Client: My target is a bacterial ferredoxin: MADKTKRLPDNVAGKYYVDEGCIGCNLCVNTAPTVFAMNADEKAYVKKQPEPGELQDVQAALESCPVSAIGDDGT

The starting design is an 84-residue minibinder: SREEREALRIVDKLQRIFRLQFEALERQGARRARRGLRELDRHMDRVKRLVRRGEARRAERELREGIREINRLQREAQEEAARG

Folding the sequences together gives this model.
């Protein structure tokens, strides 16, 4: 389970975030490219909090993360 | 150890998910996805061997370097699929 006290600084504030456990696999960006991006350190981050039509893809990305680095308890 | 077993599960899941992504790109006509599949297996199998030998620092370094290469090959395959 992701840890909001370790969320990466690049995340836009909100419910969803990527924490320091991210290993840079790009899977979440491939799954929800309107929400996730890769930063200069090759870590994913939330570039935009999802709109309702994007939630299915965001949930799929969260569930697929091999290190469970994506959280939804950021607020 | 418990830590080694967890590391192996993470690498197995990563390998499976990347494999599905490369296979989808190959079906879309991206021939470069085949190299991505080979490099994926080469890197992940080596990471798993290092984990089993207890070489955690080398395993982490190999995983990090492998993911960079796999991501590059995926971007190339995605660009190829978008053209075709």
């Amino acid at each position: 389970m992701a840890d909001k006290t370790k969320r990466l600084p690049d995340n836009v504030a909100g419910k969803y975030y990527v924490d320091e456990g991210c290993i840079g696999c790009n899977l979440c960006v491939n799954t929800a490219p309107t929400v996730f991006a890769m930063n200069a350190d090759e870590k994913a981050y939330v570039k935009k909090q999802p709109e309702p039509g994007e939630l299915q893809d965001v949930q799929a990305a969260l569930e697929s993360c091999p290190v469970s680095a994506i959280g939804d308890d950021g607020t | 150890s418990r830590e080694e077993r967890e590391a192996l599960r993470i690498v197995d899941k990563l390998q499976r998910i990347f494999r599905l992504q490369f296979e989808a790109l190959e079906r879309q006509g991206a021939r470069r996805a085949r190299r991505g599949l080979r490099e994926l297996d080469r890197h992940m199998d080596r990471v798993k061997r290092l984990v089993r030998r207890g070489e955690a620092r080398r395993a982490e370094r190999e995983l990090r370097e492998g993911i960079r290469e796999i991501n590059r090959l995926q971007r190339e395959a995605q660009e190829e699929a978008a053209r075709g």

How does it sit on the target?

Consultant: The structures and binding outcomes here are all computed, with no experiment behind them. On binder helix 1, Ile10, Leu14, Ile17 and Phe18 cover a patch formed by target Cys25, Leu27, Ser64, Pro66 and Val67. Binder Lys13 hydrogen-bonds to the backbone of target Glu63, and binder Gln21 to target Asn30.

On binder helix 3, Ile67 rests against target Ile23, Arg68 forms a salt bridge with target Glu42, and Asn71 hydrogen-bonds to the backbone of target Gly24. Binder Gln74 and Gln78 also bond to target Asn30.

Client: Will the target be bound less tightly after the binder mutation I17V?

Consultant: No, the prediction is tighter binding, so this becomes the parent sequence, the best design so far. Valine is a carbon smaller but still meets target Leu27 and Ser64. The contacts alone don't explain the gain.

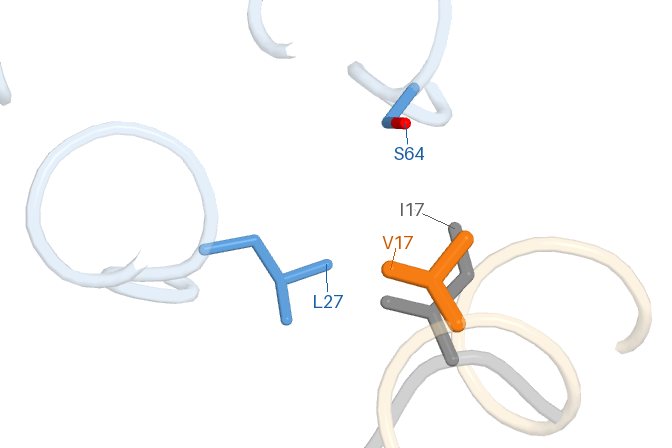
I17V beside target Leu27 and Ser64, with the old side chain gray, the new one orange and target residues blue. Dashes in these pictures mark polar contacts in a single prediction; only those that persist from model to model count as bonds in the text.

Client: Would you classify binding after I67Q as increased, decreased or unchanged?

Consultant: Greatly decreased, by prediction. Binder Ile67 lies against target Ile23 and Cys25 in the parent sequence. Glutamine instead bonds to the backbone of target Ile23 and Gly24 and touches Glu42, while the binder shifts and its Lys13 loses the bond to target Glu63. The new hydrogen bonds apparently cannot replace the nonpolar fit.

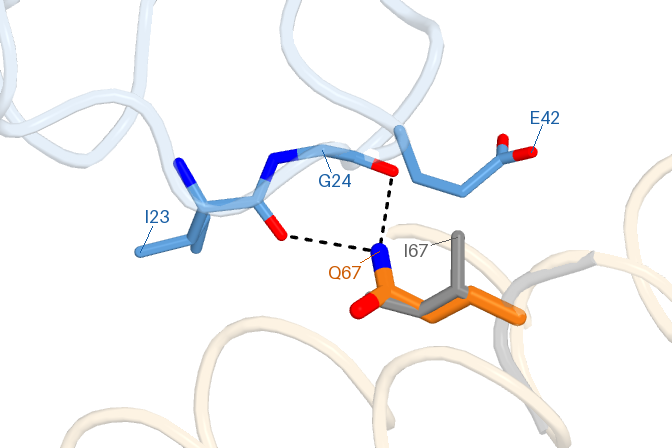
I67Q with target Ile23, Gly24 and Glu42, the old binder laid onto the new pose.

Client: If the parent sequence acquires L14F, which way does binding move?

Consultant: Downward, the prediction says. Like leucine, binder Phe14 contacts target Cys25 and Pro66, so no lost partner accounts for it. Perhaps the rigid ring fits that surface less well.

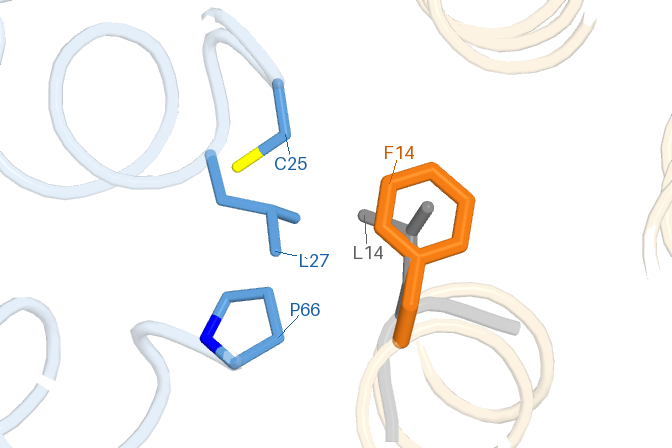
L14F with target Cys25, Leu27 and Pro66.

Client: If I drop K13A from the panel, am I missing a better binder?

Consultant: No, predicted binding declines. Binder Lys13 bonds to the backbone of target Glu63 and Cys65 and lies along Ser64 and Pro66. Alanine only grazes Pro66, and the binder shifts. Lysine probably suits this spot because its long stem delivers an amino group to backbone oxygens.

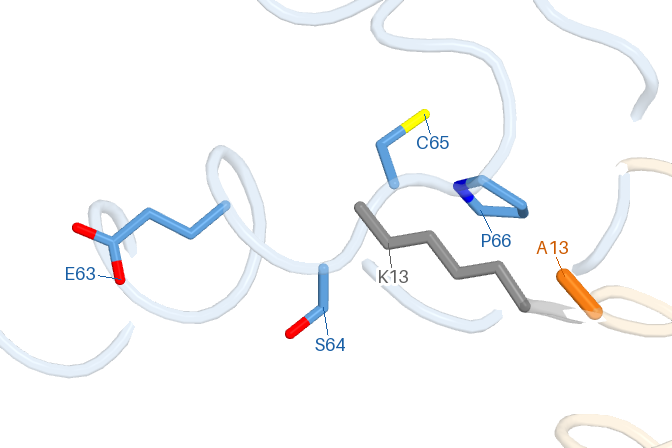
K13A with target Glu63, Ser64, Cys65 and Pro66.

Client: Is it correct that L14I outperforms the parent sequence?

Consultant: No, it is predicted to underperform. Binder Ile14 keeps target Pro66 but trades Cys25 for Ile23. The pose moves, and binder Lys13 loses its bond to target Cys65. Since leucine and isoleucine are the same size, shape seems to matter here.

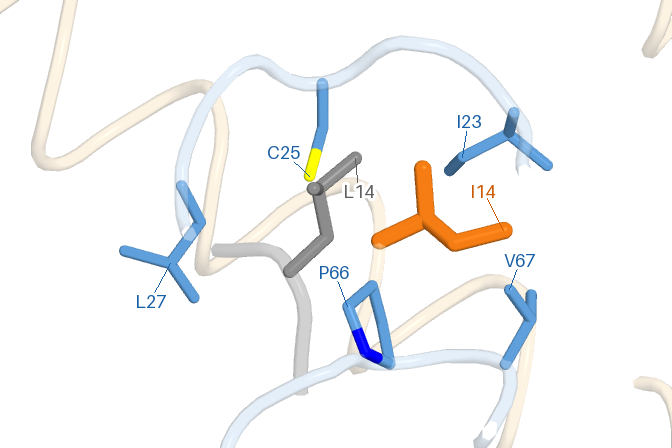
L14I with target Ile23, Cys25, Leu27, Pro66 and Val67.

Client: True or false: I67V changes binding very little.

Consultant: False; predicted binding deteriorates sharply. Where binder Ile67 presses on target Ile23 and Cys25, valine only brushes that loop. It is still nonpolar, but apparently too short.

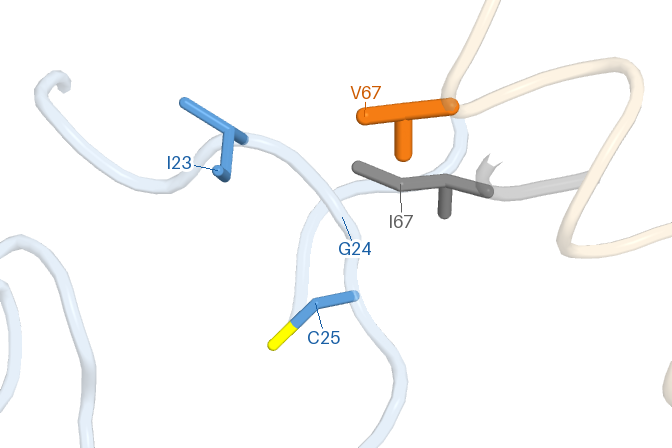
I67V with target Ile23, Gly24 and Cys25.

Client: Does Q74H loosen the hold on the target?

Consultant: No, the modelled hold tightens, and the mutation is carried forward. Binder His74 leans on target Asn30 where glutamine makes a hydrogen bond, and binder Leu14 gains contact with target Leu27. The added packing may outweigh the lost bond.

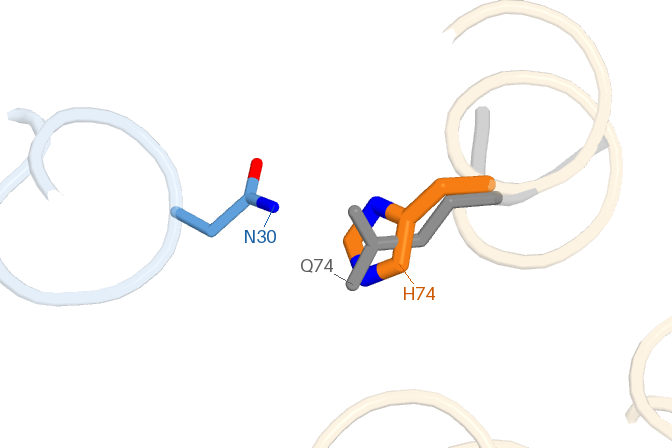
Q74H with target Asn30.

Client: How would you classify the effect of V17H+D45N on binding?

Consultant: Increased, as computed, so both join the parent sequence. Binder His17 keeps valine's partners, target Leu27 and Ser64. Position 45, on binder helix 2, has no lasting target contact before or after. Binder Gln21 gains packing against target Leu27, but this trial cannot credit either mutation alone.

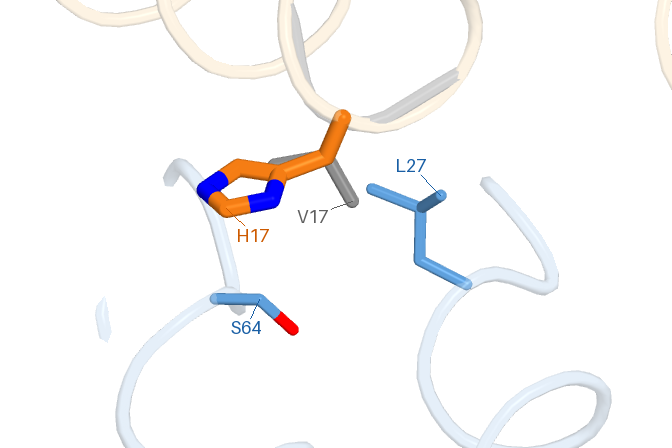
V17H with target Leu27 and Ser64.

Client: Suppose the parent sequence takes on F18S. Where does binding go?

Consultant: Upward in the prediction, and serine is kept. Binder Phe18 covers target Cys25 and Leu27, whereas Ser18 hardly reaches Leu27. Losing contact doesn't explain an improvement, though the ring may crowd its neighbours.

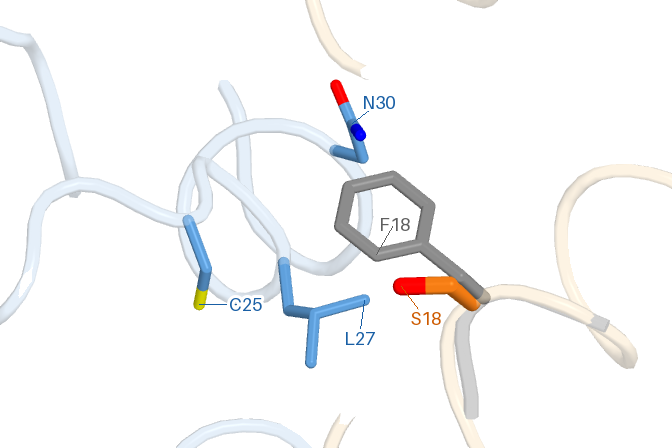
F18S with target Cys25, Leu27 and Asn30.

Client: Would leaving out Q21M cost me a better binder?

Consultant: No, binding is expected to decline. Binder Gln21 nestles against target Leu27 and Asn30, hydrogen-bonding to the Leu27 backbone, Asn30 and Thr31. Methionine merely touches Asn30. Binder His74 picks up a bond to target Asn26, which seemingly cannot make up for the missing amide.

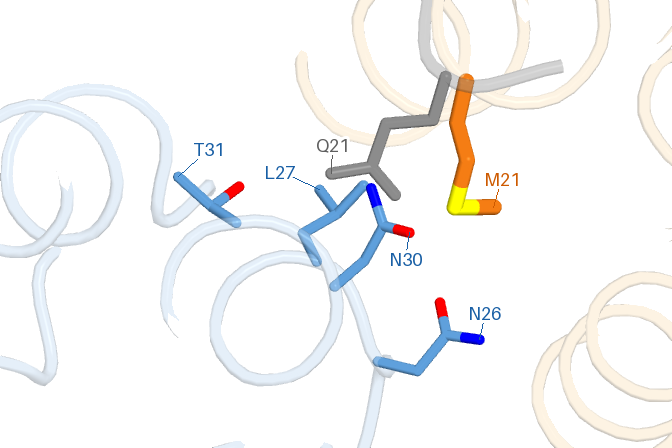
Q21M with target Asn26, Leu27, Asn30 and Thr31.

Client: Is it fair to say I10Y binds better than the parent sequence?

Consultant: No, it is predicted to bind far worse. Binder Tyr10 meets target Pro66 and Val67 just as isoleucine does, so the contacts leave this unexplained. A large ring with a polar tip may suit that nonpolar patch poorly.

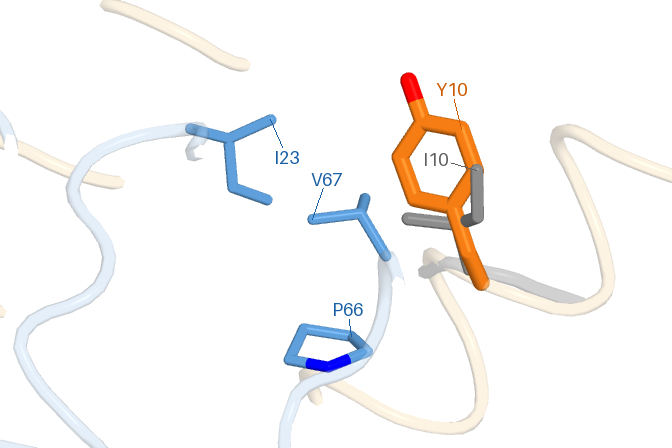
I10Y with target Ile23, Pro66 and Val67.

Client: True or false: I67Y makes little difference to binding.

Consultant: False; computed binding falls steeply. Binder Ile67 sits against target Ile23, but the tyrosine variant cannot be placed reliably, so its contacts are unknown. Excess bulk is a plausible cause.

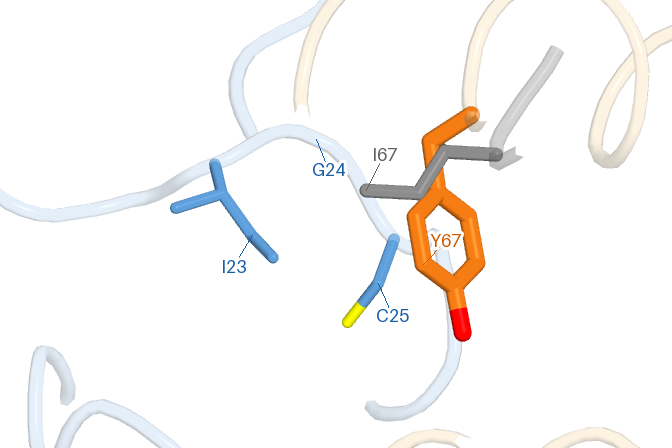
I67Y with target Ile23, Gly24 and Cys25.

Client: Will the target be held less tightly after H74S?

Consultant: No, about equally tightly in the prediction, and the parent sequence stays. Serine gives up most of histidine's contact with target Asn30, while binder Gln78 gains a hydrogen bond to that residue, possibly compensating.

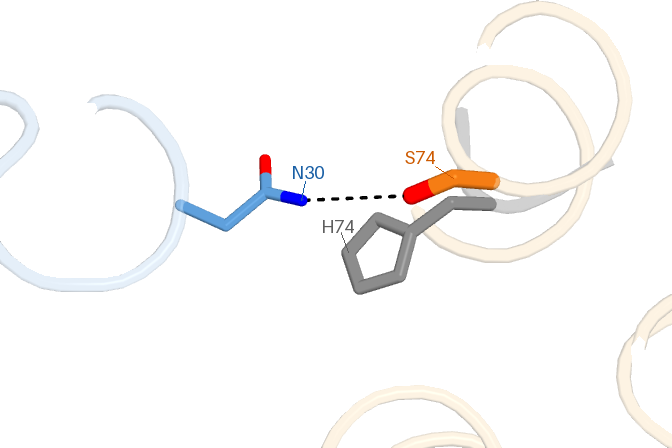
H74S with target Asn30.

Client: Is binding increased, decreased or unchanged by the reversal, H74Q?

Consultant: Essentially unchanged, as modelled, so histidine remains. Its packing on target Asn30 gives way to hydrogen bonds from binder Gln74 and Gln78. Histidine's earlier advantage therefore seems to depend on the surrounding sequence, which now differs.

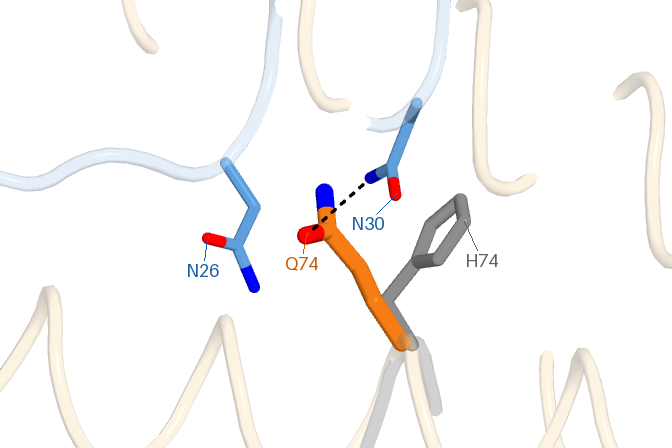
H74Q with target Asn26 and Asn30.

Client: In which direction would Q21K move binding?

Consultant: Downward is the expectation. Binder Lys21 still touches target Asn30 and bonds to Thr31, but lacks glutamine's bonds to Asn30 and the Leu27 backbone. Binder Leu14 also loses target Leu27. An amide both donates and accepts hydrogen bonds, which may be why neither lysine nor methionine replaces it.

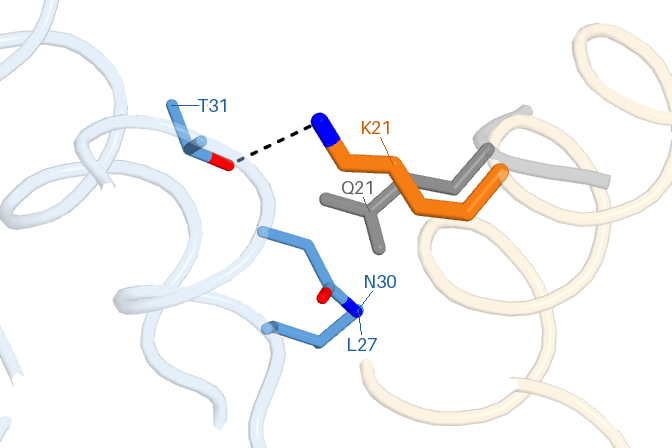
Q21K with target Leu27, Asn30 and Thr31.

Client: Would I overlook a better binder by skipping H17L?

Consultant: No, modelled binding weakens. Both side chains meet target Leu27 and Ser64, though with leucine, binder Lys13 loses its packing on target Cys65. Beside a partly polar surface, a larger aliphatic side chain may be a poor match, which also fits valine's edge over isoleucine.

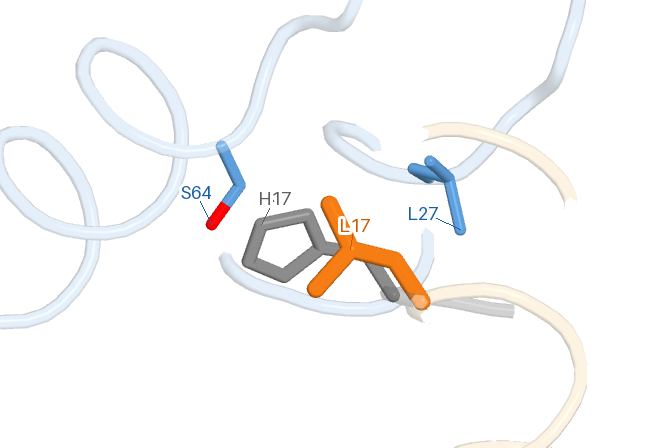
H17L with target Leu27 and Ser64.

Client: Is it correct to say I10V outperforms the parent sequence?

Consultant: No, predicted performance is on par, so isoleucine stays. Binder Val10 keeps the contacts with target Pro66 and Val67, suggesting that a smaller branched side chain is enough there.

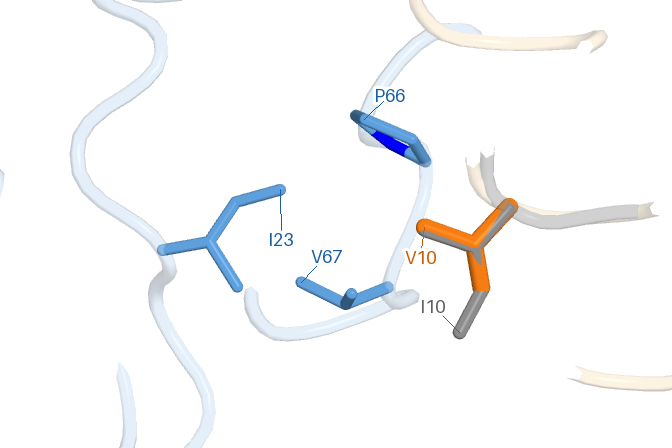
I10V with target Ile23, Pro66 and Val67.

Client: Which design is best overall?

Consultant: The one carrying I17H+F18S+D45N+Q74H relative to the start. It is predicted to bind far better than the starting design, with a confidently modelled interface.

Its sequence is: SREEREALRIVDKLQRHSRLQFEALERQGARRARRGLRELDRHMNRVKRLVRRGEARRAERELREGIREINRLHREAQEEAARG

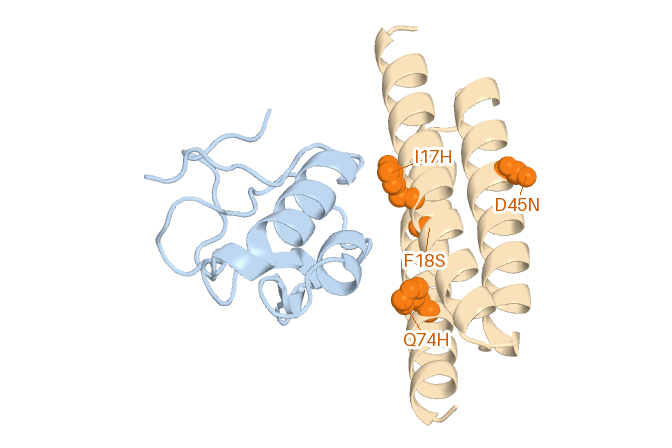
The final complex, with the target pale blue, the binder pale orange and side chains that differ from the start as orange spheres.

Client: What does this target want from a binder?

Consultant: The predictions favor closely fitted aliphatic side chains on the target's loops. Binder position 67 is especially demanding: it wants isoleucine against target Ile23, and the shorter, polar and aromatic replacements all fare far worse. Position 14 prefers leucine to phenylalanine or isoleucine over target Cys25, Leu27 and Pro66. Position 10 takes isoleucine or valine against target Pro66 and Val67, but not tyrosine.

Around that core, they favor binder Lys13 reaching the backbone of target Glu63 and Cys65, and binder Gln21 bonding to target Leu27, Asn30 and Thr31. Binder Arg68 and Asn71 keep their links to target Glu42 and Gly24, though no trial tests them. Histidine does better than leucine at binder position 17, serine does better than phenylalanine at 18, and 74 accepts histidine, glutamine or serine in the final setting. Above all, the predictions argue against putting large aromatic rings in the core, shortening binder Ile67, or giving up the hydrogen bonds of binder Lys13 and Gln21.